User: A loop phenylalanine sits amid the site on this target, a DUF5675 domain-containing protein from Termititenax aidoneus.

Target: MTHFIYNGLPQPQYKIPTTRGKFKVFRDDGTLDFMVEAISGGAGKGALPSGEYIARGFYDTDDPAMSRYGIGFFIRLEPQFETDRTDLLIHLDGGKLGGLGCICLLPQDAPTNIDEVNRTMDRLGNIMVASLDGVRLTVA

Starting nanobody: QVQLQESGGGLVQAGGSLRLSCAVSGIAVSDYRLYWYRQAPGKQRELVAIILSLGRPYYADSAKGRFTISRDNTKNTVYLQMDNLKPEDTAVYYCNADNLEDDYWGQGTQVTVSS

Backbone model:
């Protein structure tokens, strides 16, 4: 099955726990399909805890925190462990506001490259629509 | 009272085309994710296409390049244009509308593709 891995490195310049690194997408045979720069934390309750999640659904949005060029989306995350964290998402980074402890995707040159933003949305949209039971995400 | 009514099914030769319509009342189609599913005899229902609330479409592999989902917000109607039809496309096609709270289904329309 397709699966996701987020490998974030601590960013000690932030007061709130924050990680930055790669959001990686693997095919069912274990080969890398693609990856996107991502950040988790920066505001709110901090970076997603390490652990296993189920990524489920694919939703468009015009929320400026999750949109660029009128292109916005999120995927819901269901932790597979006990936590008080709620409303957890993978979403596109909309710029200055950032996500509240979600995985915020930063496609390459997103501030100036609408094609890369579109490609990122379409790659994830096709995966999530094909994955009725959700996609496993490991936050390392 | 929300109603989704499919139409446009029928018998067509392989290689032909059909356009399915789903007339919606009781909700605005622009507020929902809109789907076409199909179910062949003895098989499980499968996704064919989705159009998201802001208009971006996605397709199952079996439909890519041959089928097009669209909508007309003024007529409150969802469409599935099916081109280059094959016998394996024979199924009952269902229109579905959902959001985070609601999930509405039509009754289905039969598509039969002869060789």
């Amino acid at each position: 099955m397709t699966h996701f891995i987020y490998n974030g490195l601590p960013q000690p310049q932030y007061k709130i726990p924050t990680t930055r690194g790669k959001f990686k997408v693997f095919r069912d045979d274990g080969t890398l399909d693609f990856m996107v720069e991502a950040i988790s934390g920066g505001a709110g309750k901090g970076a997603l805890p390490s652990g296993e999640y189920i990524a489920r659904g694919f939703y468009d949005t015009d929320d400026p925190a999750m949109s660029r060029y009128g292109i916005g989306f999120f995927i819901r995350l269901e932790p597979q462990f006990e936590t008080d964290r709620t409303d957890l998402l993978i979403h596109l980074d909309g710029g200055k506001l950032g996500g509240l402890g979600c995985i915020c995707l930063l496609p390459q040159d997103a501030p100036t490259n609408i094609d890369e933003v579109n490609r990122t949305m379409d790659r994830l949209g096709n995966i999530m629509v094909a994955s009725l039971d959700g996609v496993r995400l490991t936050v390392a | 009272q929300v109603q989704l009514q499919e139409s446009g099914g029928g018998l067509v030769q392989a290689g032909g085309s059909l356009r399915l319509s789903c007339a919606v009342s009781g909700i605005a189609v622009s507020d929902y994710r809109l789907y076409w599913y199909r179910q062949a005899p003895g098989k499980q229902r499968e996704l064919v296409a989705i159009i998201l609330s802001l208009g971006r479409p996605y397709y199952a592999d079996s439909a890519k390049g041959r089928f097009t989902i669209s909508r007309d917000n003024t007529k409150n109607t969802v469409y599935l244009q099916m081109d280059n039809l094959k016998p394996e496309d024979t199924a009952v096609y269902y229109c579905n509308a959902d959001n985070l709270e609601d999930d509405y289904w039509g009754q289905g329309t039969q598509v039969t593709v002869s060789s």

How do they meet?

Model: Structures and binding effects here are computed judgements of the interface, not measurements. The nanobody, mainly through CDR2, covers the target's loop from Phe58 to Asp62 and its helix from Asn118 to Val129. Numbering is sequential along each chain, not an antibody scheme. Each step modifies the best design so far, the template.

User: Binder Ile50 rests against target Val129. Does I50Y favour binding or disfavour it?

Model: It strongly disfavours predicted binding. No reliable pose emerges, perhaps because a rigid ring cannot fit there.

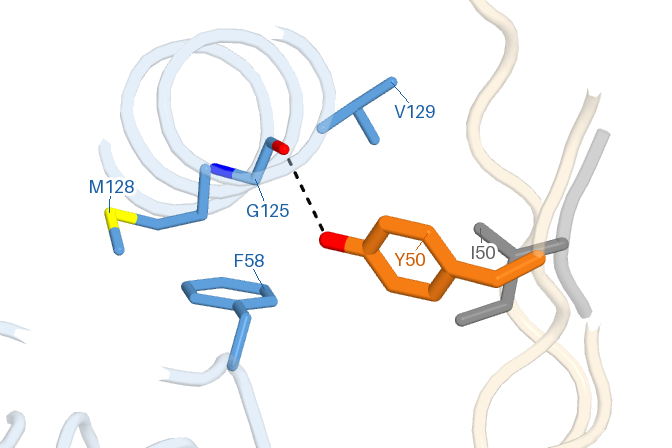
I50Y, with the old side chain gray, the new one orange, and target residues including Phe58 and Val129 blue. Each close-up shows one of several predicted models, with close polar atoms joined by dashes; the text goes by what most predictions agree on, which may be fewer bonds.

User: Binder Ser53 hydrogen-bonds to target Asp60, while binder Tyr58 lies against target Phe58 and the helix, bonding to Asp122. Rank S53R+Y58F against the template: which binds more strongly?

Model: The variant is predicted to be far stronger and becomes the template. Arg53 forms a salt bridge with target Asp62, and the new phenylalanine keeps the packing without the hydroxyl's bond. Both charge pairing and a less polar ring may help.

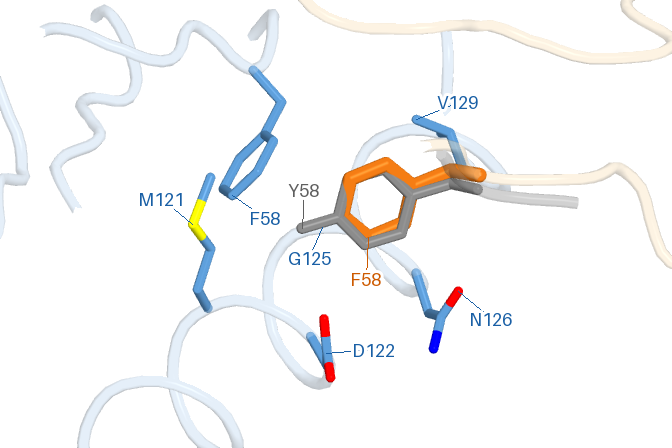
Y58F beside target Phe58, Asp122 and Val129.

User: Binder Leu52 touches target Phe58 and Asp60, and binder Arg53 pairs with Asp62. Would L52Y+R53Y bind less well than the template?

Model: Yes, far less well, by prediction. Its placement is uncertain; crowding and the lost charge are both plausible causes.

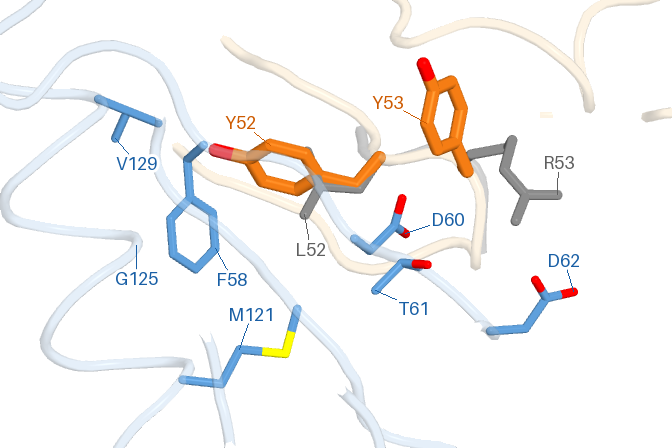
L52Y+R53Y laid onto the earlier pose, near target Phe58, Asp60 and Asp62.

User: In CDR1, Arg33 bonds to the target's Phe58 backbone and touches its Tyr59. How should R33L+R53S, which also removes target Asp62's partner, be ranked?

Model: Far below the template in predicted binding. Leu33 still touches target Tyr59 and Ser53 bonds to target Asp60, but the bond to Phe58 and the salt bridge disappear. Either loss could matter.

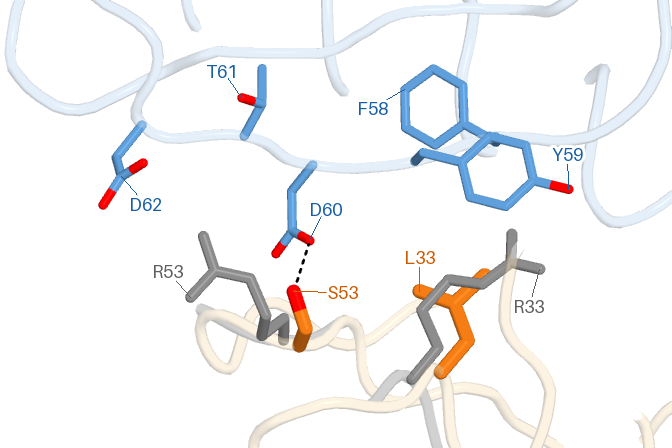
R33L+R53S with target Phe58, Tyr59, Asp60 and Asp62.

User: Binder Leu54 lies along target Asp60, Thr61 and Asp62, while binder Gly55 grazes Asp60. Does L54Y+G55A favour binding?

Model: It is predicted to disfavour it heavily. Tyr54 gains a hydrogen bond to target Asp62, but binder Arg53 loses its salt bridge there, and Ala55 makes no lasting contact. That may be a poor trade, or the turn may need glycine's flexibility.

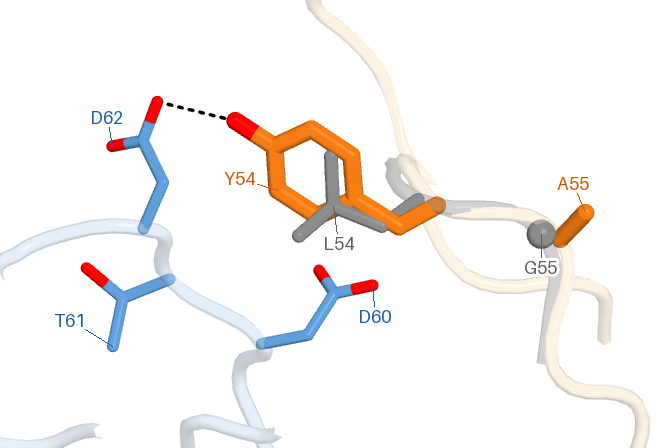
L54Y+G55A beside target Asp60, Thr61 and Asp62.

User: Binder Phe58 spans target Phe58, Asp122, Gly125, Asn126 and Val129. Which binds more strongly, F58L or the template?

Model: The template, by a wide computed margin. Leucine loses target Asp122 and Asn126, suggesting that covering this helix takes a broad, flat ring.

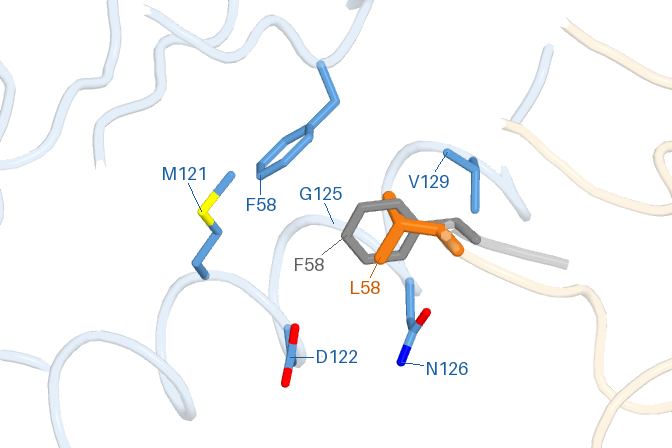
F58L facing target Phe58, Asp122, Gly125 and Asn126.

User: F58Y+D102N alters that same ring and CDR3's Asp102, which has no stable contact. Would it bind less well?

Model: Yes, it is modelled as weaker. Tyr58 keeps the packing and bonds to target Asp122 and the Met121 backbone. Those bonds may not repay stripping water from the hydroxyl, though Asn102, still without a partner, could also contribute.

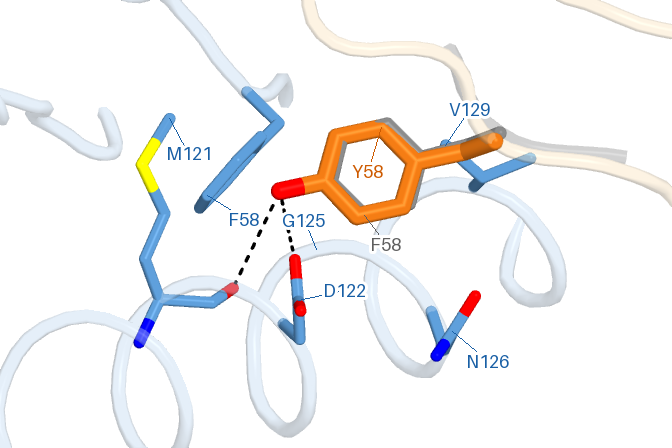
F58Y with target Met121, Asp122 and Gly125.

User: Binder Leu52 and Phe58 both touch the target's Phe58. Where should L52G+F58W rank?

Model: Far below the template in expected binding, with no dependable pose. Glycine may leave a hollow, and tryptophan may be too large against the helix.

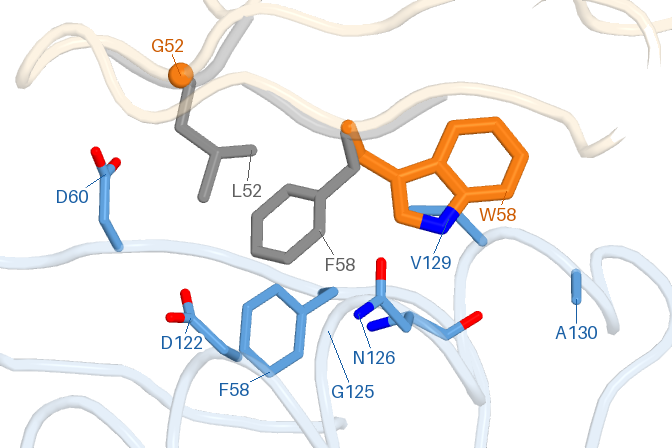
L52G+F58W laid onto the earlier pose, near target Phe58, Asp60 and Gly125.

User: Does L52I alone, changing the leucine against target Phe58 and Asp60, favour binding or disfavour it?

Model: It sharply disfavours it in the prediction, which cannot place the binder reliably. Isoleucine matches leucine in size but branches nearer the backbone, so shape probably matters here.

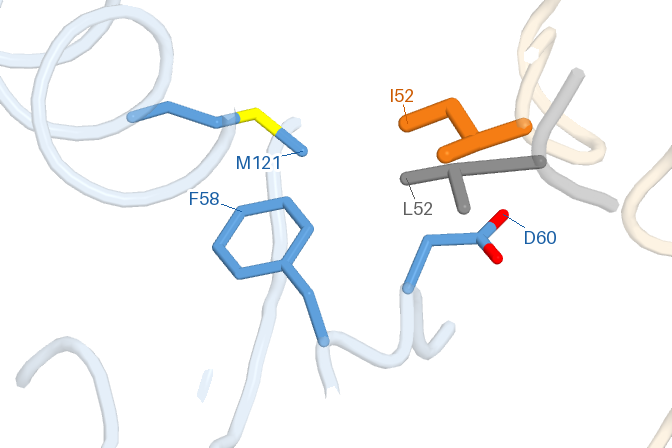
L52I near target Phe58, Asp60 and Met121.

User: R33Q replaces the arginine contacting target Phe58 and Tyr59. Which is stronger, variant or template?

Model: The variant appears stronger in the prediction and is carried forward. Gln33 bonds to the backbones of target Phe58 and Asp60 and still touches Tyr59. Binder Tyr37 now meets target Leu132, and binder Asp98 bonds to target Tyr59. An amide both donates and accepts hydrogen bonds, which likely suits exposed backbone.

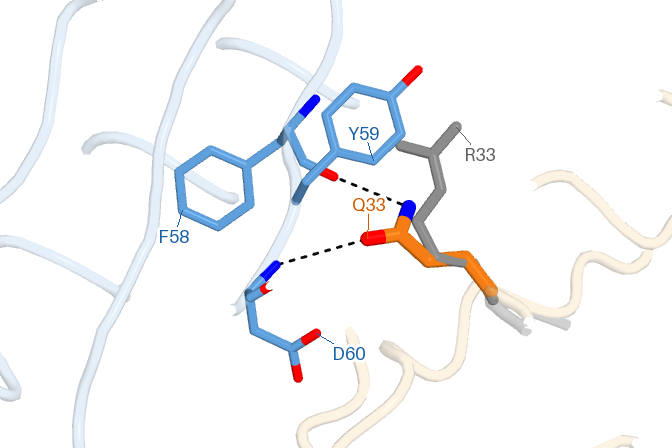
R33Q beside target Phe58, Tyr59 and Asp60.

User: With binder Leu52 on the target loop and binder Phe58 across the helix, would L52F+F58V bind less well?

Model: Yes, predicted binding falls greatly. Phe52 keeps leucine's partners, but Val58 reaches only target Asn126 and Val129. Reduced coverage is a likely cause, though extra bulk at 52 may share the blame.

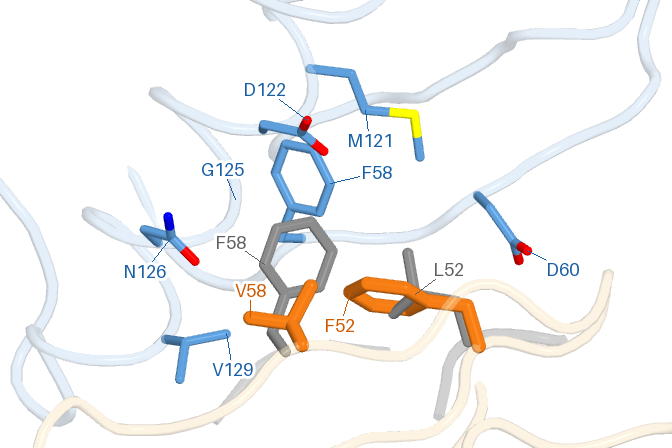
L52F+F58V with target Phe58, Asp60, Asn126 and Val129.

User: Binder Ile50 now only brushes target Val129, and binder Asp98 bonds to target Tyr59. How should I50K+D98E rank?

Model: Above the template in predicted binding, so it takes over. Lys50 lies against target Val129 and bonds to the target's Phe58 backbone; Glu98 keeps the Tyr59 bond and adds packing. Longer reach may help at either position. Meanwhile binder Tyr37, Arg53 and Leu54 let go of target Leu132, Asp62 and Thr61, respectively.

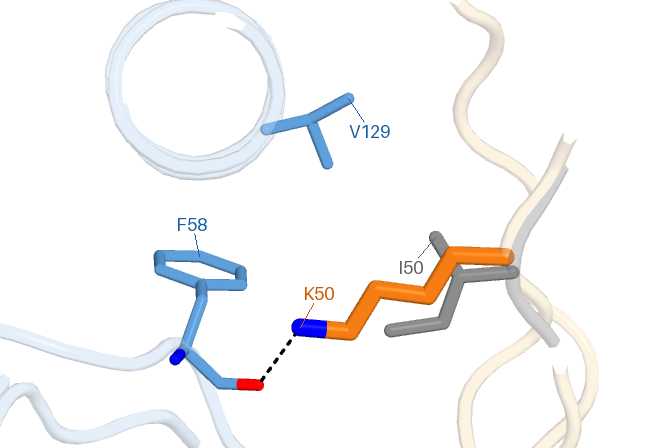
I50K beside target Phe58 and Val129.

User: Binder Arg53 now pairs with target Asp60. Binder Arg56 pairs with target Asp122, bonds to Asn118 and touches Met121 nearby, while binder Leu52 still meets target Phe58 and Asp60. Does L52Q favour binding?

Model: It disfavours computed binding. Gln52 keeps both of leucine's partners, so contacts alone don't explain this; a polar amide may suit the target's ring less well.

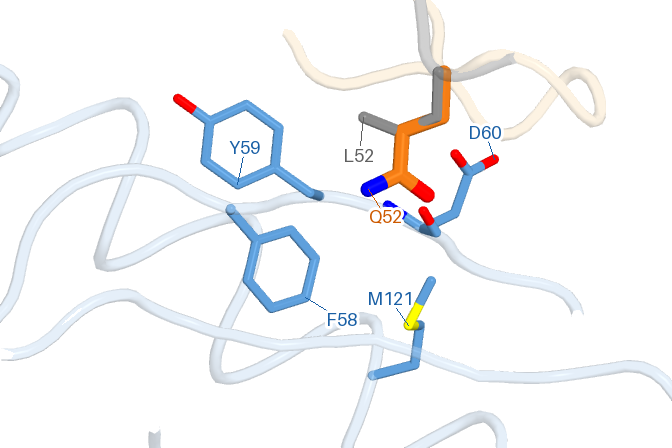
L52Q near target Phe58, Tyr59 and Asp60.

User: R53N+R56F replaces the arginines paired with target Asp60 and Asp122. Which binds more strongly, this or the template?

Model: The template is predicted to be much stronger. Asn53 retains only its backbone bond to target Asp60, and Phe56 only the contact with target Met121. Losing both salt bridges on this acidic surface probably hurts.

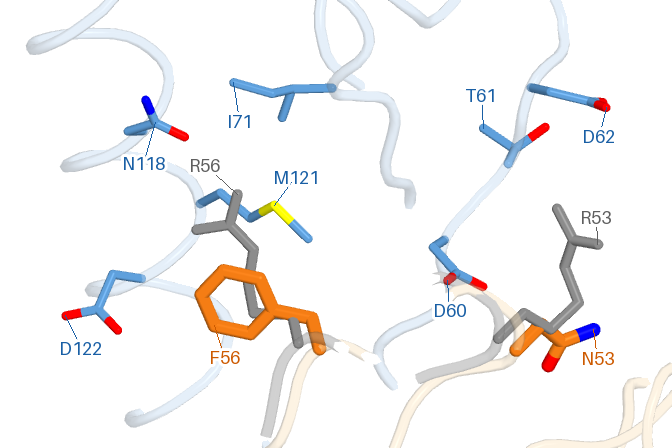
R53N+R56F with target Asp60, Asn118, Met121 and Asp122.

User: Binder Arg53 and Glu98 hold target Asp60 and Tyr59. Would R53V+E98Y bind less well?

Model: Yes, much less well, as modelled. Val53 keeps the backbone bond without the salt bridge, Tyr98 touches target Tyr59 without hydrogen-bonding, and binder Leu100 leaves target Phe74. Any of these losses could contribute.

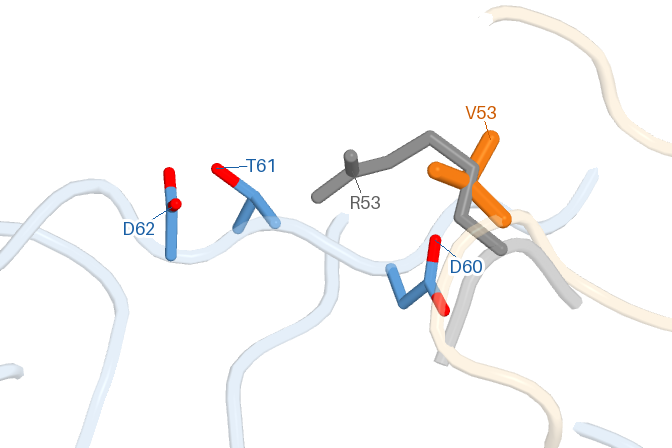
R53V beside target Asp60, Thr61 and Asp62.

User: How should L52V+F58V rank, changing the two binder side chains that flank target Phe58?

Model: Far below the template in predicted affinity. No convincing arrangement appears, possibly because two short, branched side chains cannot fill the space between loop and helix.

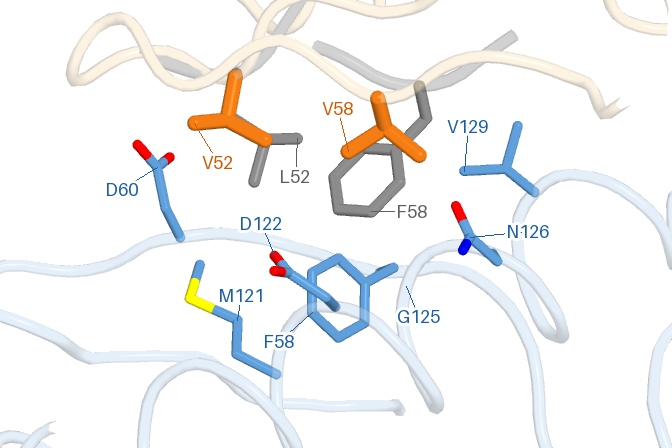
L52V+F58V near target Phe58, Asp60 and Val129.

User: Binder Phe58 covers the helix, and binder Glu98 bonds to target Tyr59. Does F58I+E98Y favour binding or disfavour it?

Model: It greatly disfavours expected binding and leaves the pose unresolved. That fits the other replacements of the ring, although the tyrosine's share cannot be separated.

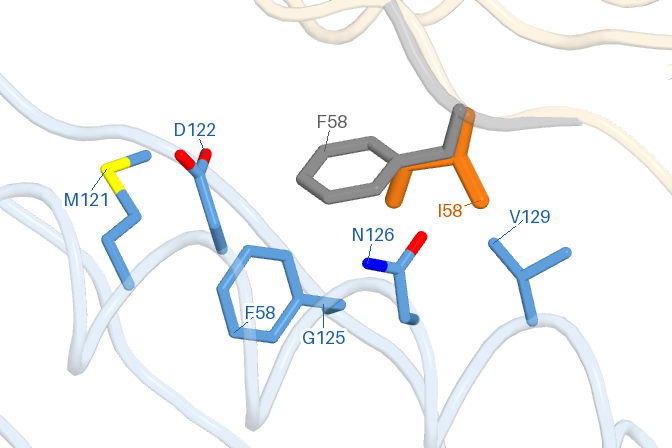
F58I laid onto the earlier pose, facing target Phe58, Gly125 and Val129.

User: The binder's own Tyr59 skims target Val129, while CDR3's Leu100 touches target Tyr59, Phe74 and Arg76. Which is stronger, Y59M+L100V or the template?

Model: Neither; they look equivalent in the prediction, and the template stays. Met59 makes no persistent contact and Val100 keeps leucine's partners, so the interface probably changes little.

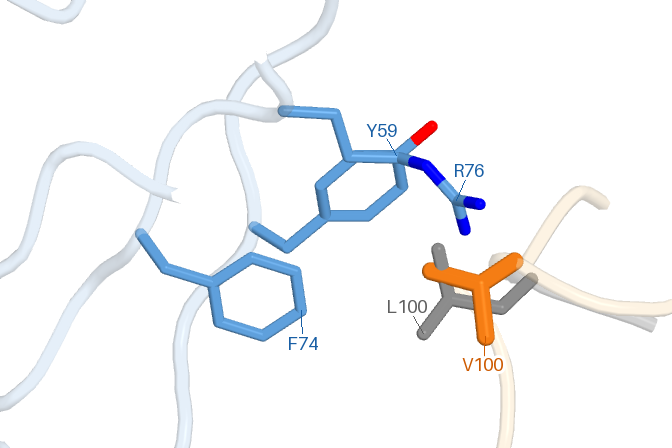
L100V with target Tyr59, Phe74 and Arg76.

User: Which design is best overall?

Model: The one carrying R33Q+I50K+S53R+Y58F+D98E. Its interface is confidently modelled, and it is predicted to bind far better than the start.

Final nanobody: QVQLQESGGGLVQAGGSLRLSCAVSGIAVSDYQLYWYRQAPGKQRELVAKILRLGRPFYADSAKGRFTISRDNTKNTVYLQMDNLKPEDTAVYYCNAENLEDDYWGQGTQVTVSS

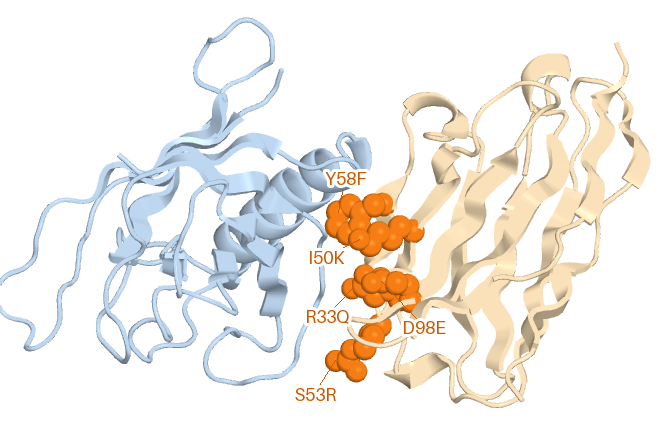
The final complex, target pale blue and binder pale orange, with side chains that differ from the start as orange spheres.

User: What does this target want from a binder?

Model: The predictions favour a closely fitted nonpolar centre, with binder Leu52 against target Phe58 and binder Phe58 spread over the helix. Around it, they favour binder Arg53 and Arg56 facing the target's aspartates, and Gln33 and Lys50 bonding to its loop backbone. Binder Leu54 holds target Asp60, while binder Glu98 and a leucine or valine at 100 meet target Tyr59. Of the retained changes, only R33Q is tested alone.

They argue against replacing Leu52, even with isoleucine, putting aliphatic side chains at binder position 58 or tyrosine at 50, and making combined changes that sacrifice the salt bridges. An added hydrogen bond does not by itself promise better predicted binding.